# Lecture Notes: Reshaping a Minibinder on the Sheet of an ACT Domain

The surface covered by this binder is mostly β-strand. Greasy side chains fill its middle, polar groups and lysines lie around them, and one exposed strand offers its backbone for pairing. It belongs to an ACT domain-containing protein from Candidatus Altarchaeales. The binder is a minibinder of 71 residues.

The verdicts in these notes, like the structures, come from computation; nobody measured an affinity.

Target sequence: MKIFLKDTPGSLIRVIEPISANNANILSIVHSHKFKENDEIPVEIVFGIDDIKSVENVQNALLKEGLKISEINIEGKKYYKKRTKTIIMVGHVIDKDIRGTIDRINEGGLVYDLNVIMKSPDSVSACMLKIEYDEVQEGQINETLNEICKEKDFLLISGLN

Starting binder sequence: ELREYRYPLKPGGVINVPNFHADVVGPVPDEDDEDVFVFVLVDDDDDHRRILIIYIDLDAQEIRIFTRTLD

In silico complex, binder last:
């Protein structure tokens, strides 16, 4: 985990306490004074944690303290709780810039499946999309979907999962 | 056991299917009527299988959604 702290004695305690309180065992703490930004220094914290829910609890507790979390890595990977959403869009989905539609959704998540029913490429189609996203991005994904469908006159069918 | 919901096909509108969480099987072609698009979604829970069928009727401008819980 990488966070930015003020270079003061009390700042580190504000990080350690929430981590320990959420069933995490702190293994190491590294201050990186070489990358000072806005009078804050990056701190890397390695801790052992038994389950995914404890990771979320640590994140939420640090956010409550007003701490900036730049990165969380679990065994060399960034780890976030993943959610999936299935939607259907009905309208001229294919011929109204389908690439642009997918690119906008992919700003906050990942479209990993697309199933299309249509009579022809220039006619009304029904497009089912499956989107994977980090749970913290759910609000942005929903807003993006609503904006796209309003702008392009698509009927949005959601709540499928 | 079988529930049906009907919605107008309104461009720019939103339909939220209440209380359903399905893993999707995918679209099913309807060879009998090219103006009706069909999606079948199946939720295979530990205890129950639930089915959602969505008919998109371009002629009637209507969305018909059927839900059923199987034992």
């Amino acid at each position: 985990m990488k966070i930015f702290l003020k270079d003061t004695p009390g700042s580190l305690i504000r990080v350690i306490e929430p981590i320990s309180a959420n069933n995490a065992n702190i293994l190491s703490i590294v201050h990186s004074h070489k990358f000072k930004e806005n009078d804050e220094i990056p701190v890397e914290i390695v801790f052992g944690i038994d389950d995914i829910k404890s990771v979320e609890n640590v994140q939420n507790a640090l956010l409550k303290e007003g701490l900036k979390i730049s990165e969380i890595n679990i065994e060399g990977k960034k780890y976030y709780k993943k959610r999936t959403k299935t939607i259907i869009m009905v309208g001229h989905v294919i011929d109204k810039d389908i690439r642009g539609t997918i690119d906008r959704i992919n700003e906050g998540g990942l479209v990993y499946d697309l199933n299309v029913i249509m009579k022809s490429p220039d006619s009304v189609s029904a497009c089912m999309l499956k989107i994977e996203y980090d749970e913290v991005q759910e609000g942005q994904i929903n807003e993006t979907l609503n904006e796209i469908c309003k702008e392009k006159d698509f009927l949005l069918i959601s709540g499928l999962n | 056991e079988l529930r049906e919901y009907r919605y107008p096909l309104k461009p720019g509108g939103v339909i939220n299917v209440p209380n359903f969480h399905a893993d999707v099987v995918g679209p099913v072609p309807d060879e009998d009527d090219e103006d009706v698009f069909v999606f079948v979604l199946v939720d295979d829970d530990d205890d129950h299988r639930r089915i959602l069928i969505i008919y998109i009727d371009l002629d009637a401008q209507e969305i018909r959604i059927f839900t059923r819980t199987l034992d």

In the starting model, the binder's Ile15 paired through its backbone with the target's Leu156 and Ser158, while its side chain lay on the target's Leu155 and Ile157. The binder's Phe37 and Phe39 covered a patch including the target's Ile117, Ala126 and Met128. At the rim, the binder's Asp35 formed a salt bridge with the target's Lys119. Each mutant below was compared with the running best, which at first was this starting design.

## 1. Ala22→Glu + Leu58→Met

These edits fell in strand 3 and in a loop of the binder. The Ala22→Glu + Leu58→Met mutant's grip on the target was predicted to be looser than before, so the running best stayed as it was. Ala22 had shared a backbone hydrogen bond with the target's Leu160. Glu22 lost it and only grazed the target's Asn161. Met58 still rested on the target's Val124, as Leu58 had. The binder's His21, Phe37 and Ile54 also each lost a contact. A charged side chain probably suited the surroundings of Leu160 poorly, though the edits were not tested apart.

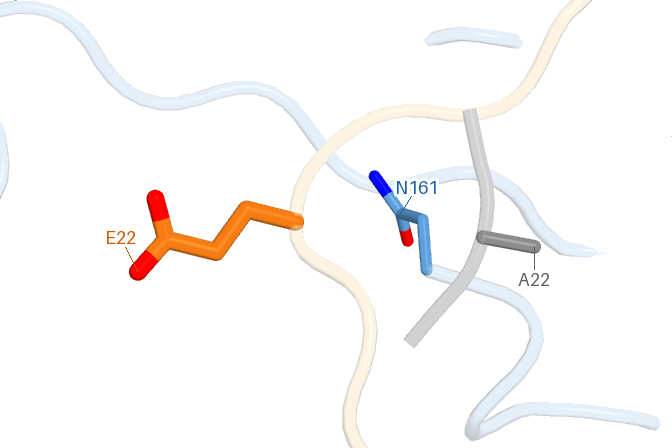
Ala22→Glu beside the target's Asn161, with the old binder laid onto the new pose; the old side chain is gray, the new one orange and the target's residues blue. Throughout, dashed lines are the polar contacts of just the one model drawn; the text goes by what most predictions agree on, which may be fewer bonds.

## 2. Pro11→Val + Asp35→Arg

Both edits were in binder loops. So, the Pro11→Val + Asp35→Arg mutant versus the running best: the mutant was predicted to bind far more weakly, and it was dropped. Pro11 had sat against the target's Asp153, and Asp35 had held its salt bridge with the target's Lys119. The model could not place the mutant reliably, so there were no new contacts to read. Arginine would put positive charge near a lysine, a likely source of repulsion, but the share of each edit is unknown.

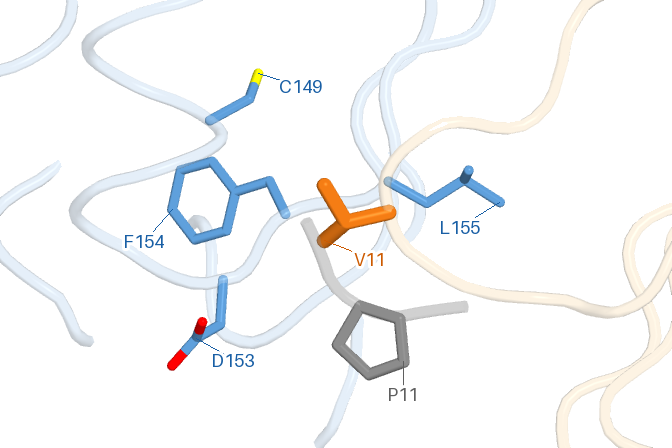
Pro11→Val near the target's Cys149, Asp153, Phe154 and Leu155, with the mutant laid onto the earlier design's pose.

## 3. Pro18→Asp + Asn19→Ala + Val24→Phe

Two loop residues and one in strand 3 changed together. Tried Pro18→Asp + Asn19→Ala + Val24→Phe; binding to the target rose, per the model, and this mutant became the running best. Pro18 and Asn19 had made no steady contact. Asp18 now brushed the target's Gly159, while Ala19 formed a backbone hydrogen bond with Gly159 and rested on the target's Leu160. Val24 had touched the target's Thr86, Met128 and Lys130; Phe24 gave up Thr86, gained Asn115 and kept the other two. A larger aromatic side chain can cover more greasy surface, which may have helped, but the three edits cannot be ranked.

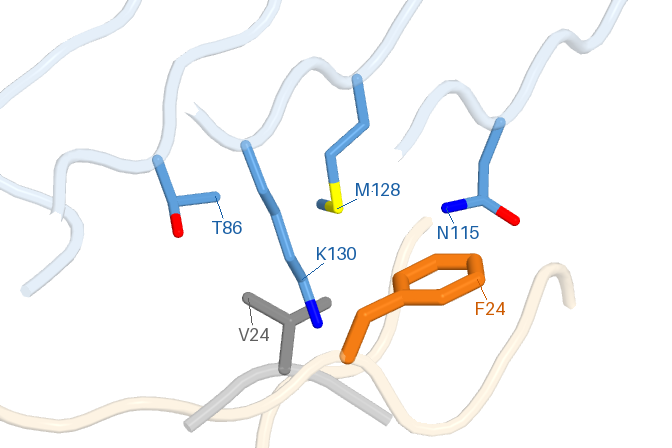
Val24→Phe among the target's Thr86, Asn115, Met128 and Lys130.

## 4. Glu34→Gln + Phe39→Met

One edit was in a loop, the other in strand 4. When you put Glu34→Gln + Phe39→Met into the binder, predicted affinity for the target fell sharply, and the running best was kept. Glu34 had lain against the target's Lys119. Phe39 had covered the target's Ile88, Ile117, Ala126 and Met128. No dependable pose emerged for the mutant, so the fate of these contacts is unknown. Glutamine lacks the negative charge that suits a lysine, and methionine lacks an aromatic ring; either loss might have contributed.

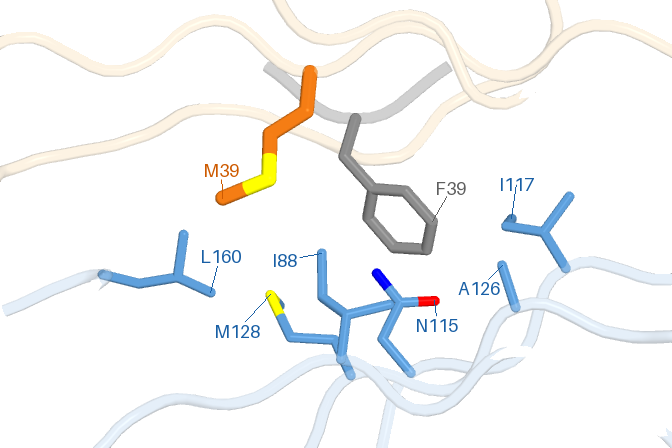
Phe39→Met with the target's Ile88, Asn115, Ile117, Ala126, Met128 and Leu160.

## 5. Leu9→His + Gly13→Ile + Ile54→Glu

The first two edits were in loops and the third in strand 5. Following Leu9→His + Gly13→Ile + Ile54→Glu, the binder–target complex showed severely impaired binding in the prediction, and the running best did not change. Leu9 had packed against the target's Val90 and Leu155. Gly13 had paired by backbone with the target's Leu156, and Ile54 had lightly met Ile88, Ile157 and Leu160. The mutant's pose was too uncertain to interpret. Histidine and glutamate are both more polar than the residues they replaced, a probable mismatch with these greasy neighbors.

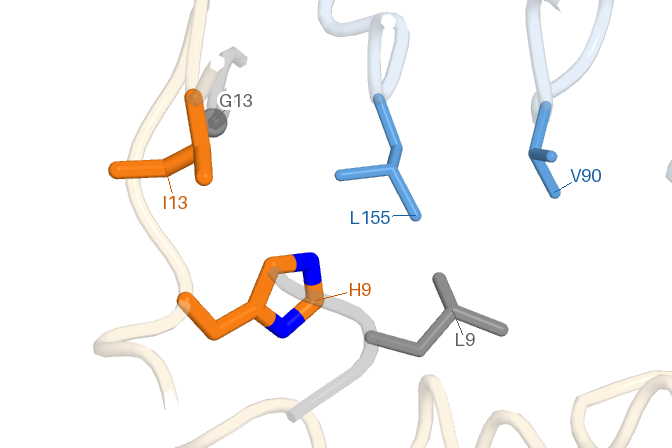
Leu9→His and Gly13→Ile near the target's Val90 and Leu155.

## 6. Ile15→Leu + Glu34→Gly

These edits touched strand 2 and a loop. The Ile15→Leu + Glu34→Gly mutant's grip on the target was predicted to be looser than before, and it was not carried forward. Leu15 kept the backbone pairing with the target's Leu156 and Ser158 and the contact with Ile157, but lost Leu155. Gly34 merely skimmed the target's Lys119, and the binder's Phe37 lost its contact with that lysine too. Glycine has no side chain to lay along Lys119, which may explain part of the fall.

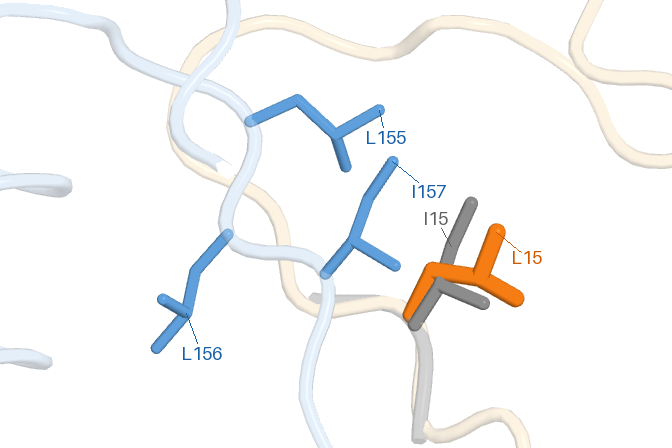
Ile15→Leu beside the target's Leu155, Leu156 and Ile157.

## 7. Leu9→Val + Phe39→Leu

A loop residue and a strand 4 residue were changed. So, the Leu9→Val + Phe39→Leu mutant versus the running best: the mutant was predicted to bind more weakly, and the running best stood. Val9 kept both of Leu9's contacts, the target's Val90 and Leu155. Leu39 fared differently, holding only a faint touch on the target's Ile88 and losing Ile117, Ala126 and Met128. Nearby binder residues shifted, with contacts both gained and lost. Leucine is smaller than phenylalanine and has no ring, so it probably left this patch less well covered.

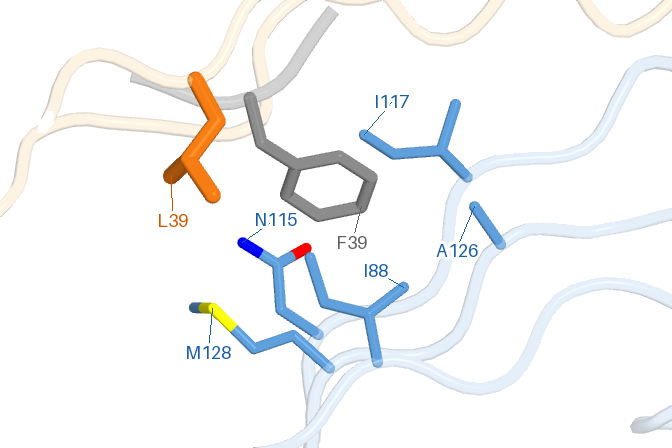
Phe39→Leu facing the target's Ile88, Asn115, Ile117, Ala126 and Met128.

## 8. Val38→Ile + Ile56→Thr + Leu58→Phe

The edits spanned strand 4, strand 5 and a loop. Tried Val38→Ile + Ile56→Thr + Leu58→Phe; binding to the target dropped steeply, per the model, and the mutant was set aside. Val38 had made slight contact with the target's Ile117, Ile56 had packed on Val90, and Leu58 on Val124. The mutant's placement was unreliable, leaving no trustworthy replacement contacts. Threonine is more polar than isoleucine and may have been a poorer partner for Val90, but any of the three edits could have done the damage.

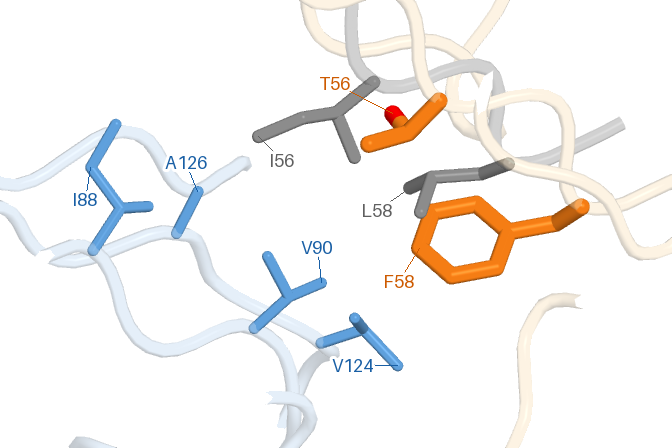
Ile56→Thr and Leu58→Phe near the target's Ile88, Val90, Val124 and Ala126.

## 9. Phe20→Tyr + Leu58→Gln

Both positions were in loops. When you put Phe20→Tyr + Leu58→Gln into the binder, predicted affinity for the target held about level, and the running best was retained. Tyr20 brushed the target's Asn161 just as Phe20 had. Gln58 still lay on the target's Val124. Elsewhere, the binder's Ala22 gained packing on the target's Leu160, while Phe37 lost Lys119. The edited positions kept their contacts, which fits the level result, although opposing effects could also have canceled.

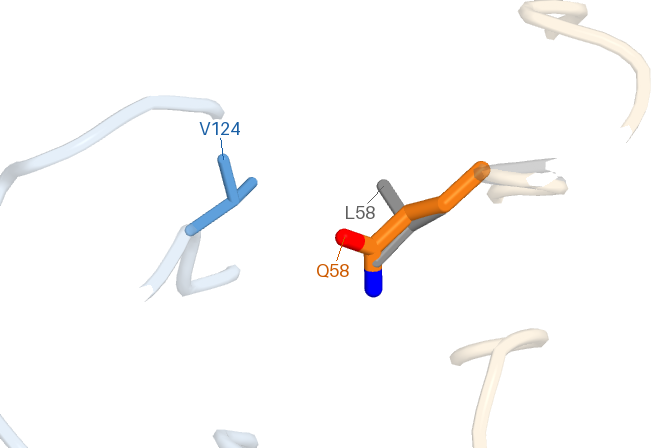
Leu58→Gln against the target's Val124.

## 10. Pro27→Lys + Ile63→Val

These edits were in strands 3 and 6. Following Pro27→Lys + Ile63→Val, the binder–target complex showed improved binding in the prediction, and the mutant became the new running best. Pro27 had rested on the target's Ile117. Lys27 kept that contact, and its side chain added a hydrogen bond to the backbone of the target's Val116. Val63 touched the target's Leu155 and Ile157 only lightly, where Ile63 had packed on Leu155. Lysine's long, polar-tipped side chain could both cover and bond, a plausible source of the gain, though Ile63→Val came with it.

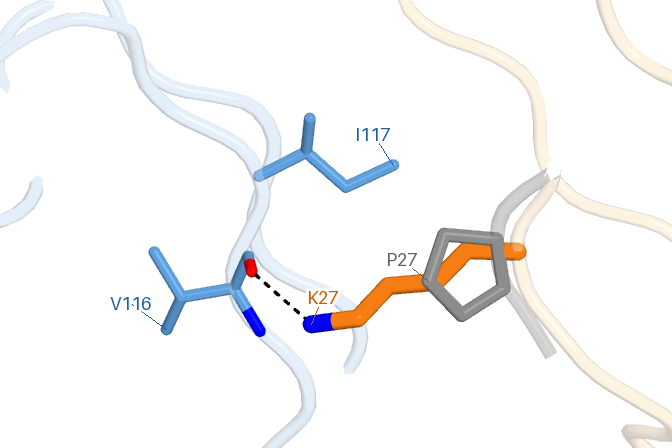
Pro27→Lys beside the target's Val116 and Ile117.

## 11. Val28→Phe + Leu41→Phe

One residue in strand 3 and one in strand 4 became phenylalanine. The Val28→Phe + Leu41→Phe mutant's grip on the target was predicted to be tighter than before, and it replaced the running best. Leu41 had packed on the target's Met128; Phe41 reached Ile88 and Leu160 as well. Val28 had made no steady contact, and Phe28 only grazed the target's Ile117. Lys27 lost its hydrogen bond to Val116's backbone but now packed on Asn115 and Val116. The broader greasy contact of Phe41 is the likeliest explanation, though not an isolated one.

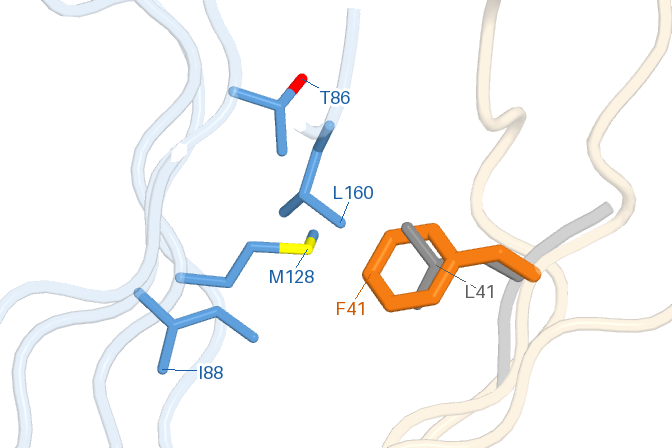
Leu41→Phe among the target's Thr86, Ile88, Met128 and Leu160.

## 12. Tyr5→Arg + Ala22→Phe

The edits were in strands 1 and 3. So, the Tyr5→Arg + Ala22→Phe mutant versus the running best: the mutant was predicted to bind more weakly, and it went no further. Neither Tyr5 nor Arg5 made steady contact with the target. Ala22, by contrast, had both bonded by backbone to the target's Leu160 and packed on it; Phe22 did no more than graze it. The binder's Ala19 lost Leu160 as well. Phenylalanine may simply be too bulky for such a close backbone approach.

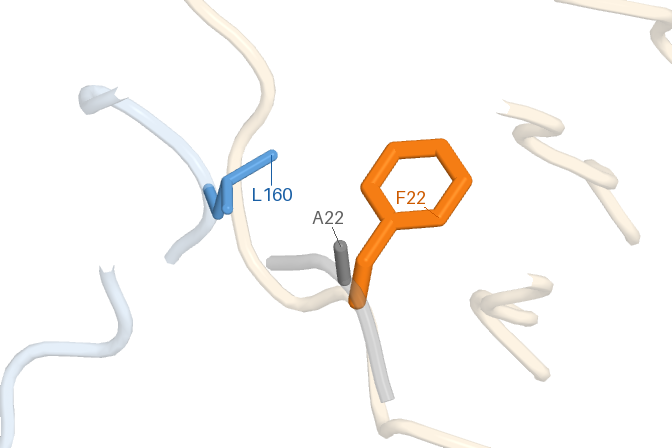
Ala22→Phe at the target's Leu160.

## 13. Asn16→Glu + Ala22→Phe

Strands 2 and 3 each took one edit. Tried Asn16→Glu + Ala22→Phe; binding to the target dropped, per the model, and the running best remained. Phe22 again lost the backbone bond with the target's Leu160 and kept only a glancing touch. Asn16 had lightly met the target's Ser158 and Gly159, while Glu16 met Ser158 alone. The backbone bond between the binder's Asp18 and Gly159 also disappeared. The repeated loss at position 22 fits the idea that bulk is unwelcome there.

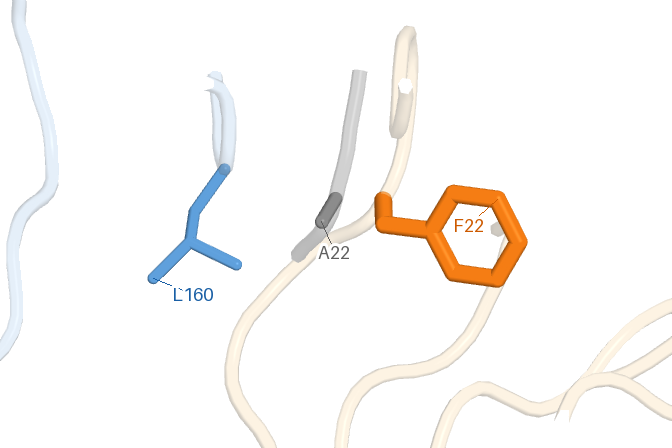
Ala22→Phe at the target's Leu160, here in the mutant that also carried Asn16→Glu.

## 14. Lys10→Ile + Asn16→Glu

This mutant paired a loop edit with one in strand 2. When you put Lys10→Ile + Asn16→Glu into the binder, predicted affinity for the target held about steady, so the running best was not replaced. Ile10 skimmed the target's Leu155 as Lys10 had. Glu16 packed on the target's Ser158 and formed a hydrogen bond with it. That new bond brought no predicted net gain; the contacts do not show why.

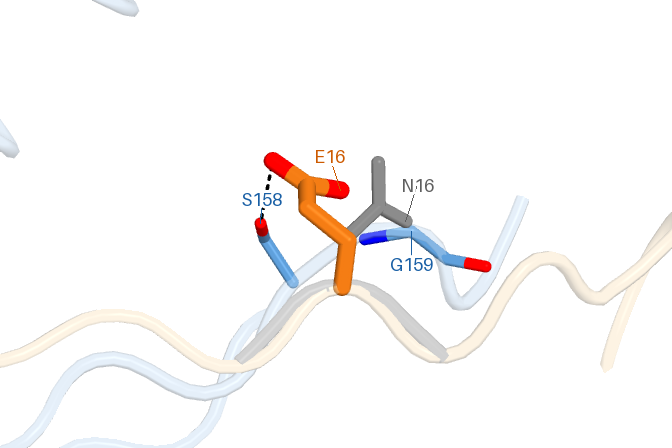
Asn16→Glu near the target's Ser158 and Gly159.

## 15. Phe37→Leu + Phe41→Tyr

Both edits were in strand 4. Following Phe37→Leu + Phe41→Tyr, the binder–target complex showed impaired binding in the prediction, and the running best carried on. Leu37 kept the target's Ile117, Ser125 and Ala126 but lost Met118. Tyr41 kept Met128 and Leu160 but lost Ile88. The binder's Lys27 also lost Val116. Tyrosine's added hydroxyl may fit less comfortably among greasy residues, but the smaller Leu37 could equally be responsible.

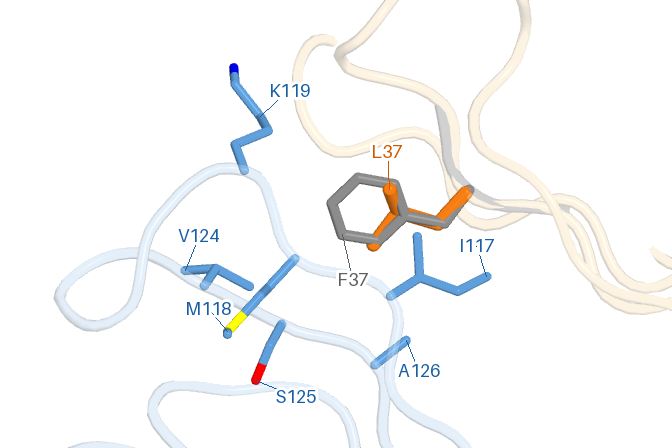
Phe37→Leu with the target's Ile117, Met118, Lys119, Val124, Ser125 and Ala126.

## 16. Asn16→Glu + His21→Gly

The edits were in strand 2 and a loop. The Asn16→Glu + His21→Gly mutant's grip on the target was predicted to be looser than before, and it was discarded. Glu16 again made a hydrogen bond with the target's Ser158. His21 had brushed the target's Leu160 and Asn161; Gly21 touched only Asn161. More strikingly, the backbone bonds from Asp18 to Gly159 and from Ala22 to Leu160 both vanished. Glycine's flexibility might have loosened this stretch, although the pair was not separated.

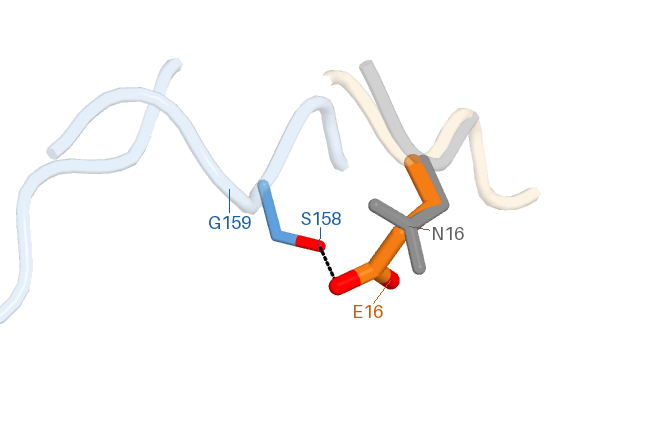
Asn16→Glu near the target's Ser158 and Gly159, in the mutant that also carried His21→Gly.

## 17. Ile15→Phe + Pro29→Glu

These edits were in strands 2 and 3. So, the Ile15→Phe + Pro29→Glu mutant versus the running best: the mutant was predicted to bind far more weakly, and the running best was kept. Phe15 preserved the backbone pairing with the target's Leu156 and Ser158 and still packed on Ile157, but lost Leu155. Glu29 stayed on the target's Ile117, as Pro29 had. Lys27 lost Val116. These modest changes do not account for so large a fall.

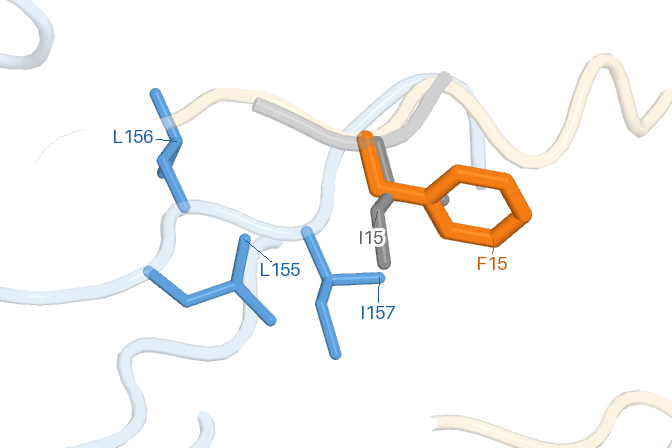
Ile15→Phe beside the target's Leu155, Leu156 and Ile157.

## 18. Ala22→Lys + Phe24→Tyr

Both edits were in strand 3. Tried Ala22→Lys + Phe24→Tyr; binding to the target dropped, per the model, and the running best was left unchanged. Lys22 lost the backbone bond and packing on the target's Leu160, and just brushed Asn161. Phe24 had packed on the target's Asn115 and Met128; Tyr24 made no steady contact. Three neighboring binder residues, Asp18, Ala19 and Pro29, lost contacts too. Lysine's length and charge probably suited the spot beside Leu160 badly, but Tyr24 may share the blame.

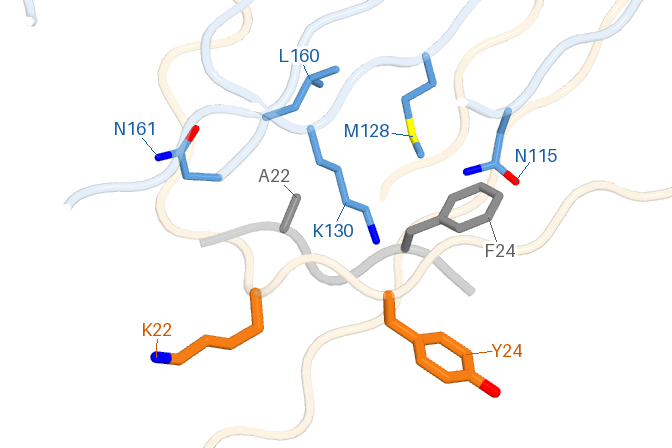
Ala22→Lys and Phe24→Tyr with the target's Asn115, Met128, Lys130, Leu160 and Asn161.

## The design that finished ahead

The overall best was the Val28→Phe + Leu41→Phe mutant, which also carried the edits kept from the third and tenth trials. It was predicted to bind far better than the starting design.

Final binder sequence: ELREYRYPLKPGGVINVDAFHADFVGKFPDEDDEDVFVFVFVDDDDDHRRILIIYIDLDAQEVRIFTRTLD

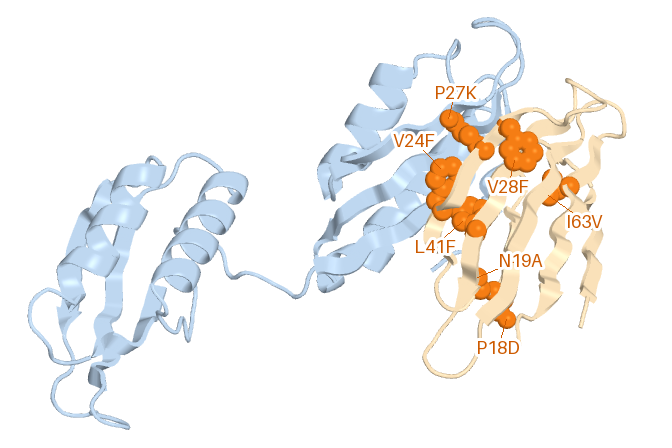
The whole final complex, with the target in pale blue, the binder in pale orange and the side chains that differ from the start as orange spheres.

## What this target wants from a binder

The predictions favor broad aromatic cover over the target's greasy sheet. Phe39 is the clearest case: mutants with methionine or leucine there fared worse, and leucine visibly lost contacts. Phenylalanine also looks preferable at 24, 37 and 41, though the evidence always came from combined edits.

They favor backbone pairing along the target's edge strand. Ile15 seems best left alone, since leucine and phenylalanine both kept the pairing but lost Leu155. Position 22 wants something small: glutamate, phenylalanine and lysine all lost the bond to Leu160, and every mutant carrying them was predicted weaker.

Near the target's Lys119, acidic Glu34 and Asp35 are the cautious choice. At 27, a long lysine appeared in a better mutant and can lie along Asn115, Val116 and Ile117. Position 9 should stay greasy, and valine kept its contacts there.

Some sites look forgiving. Position 58 held Val124 with leucine, methionine or glutamine, though phenylalanine there came in a much weaker mutant. Glutamate at 16 gained a bond without a predicted benefit.

What to avoid, on this evidence, is bulk or charge at 22, polar replacements in the greasy center, and positive charge facing Lys119. Glycine at 21 is also suspect. Because edits were always tested in groups, these remain leanings, not proven rules.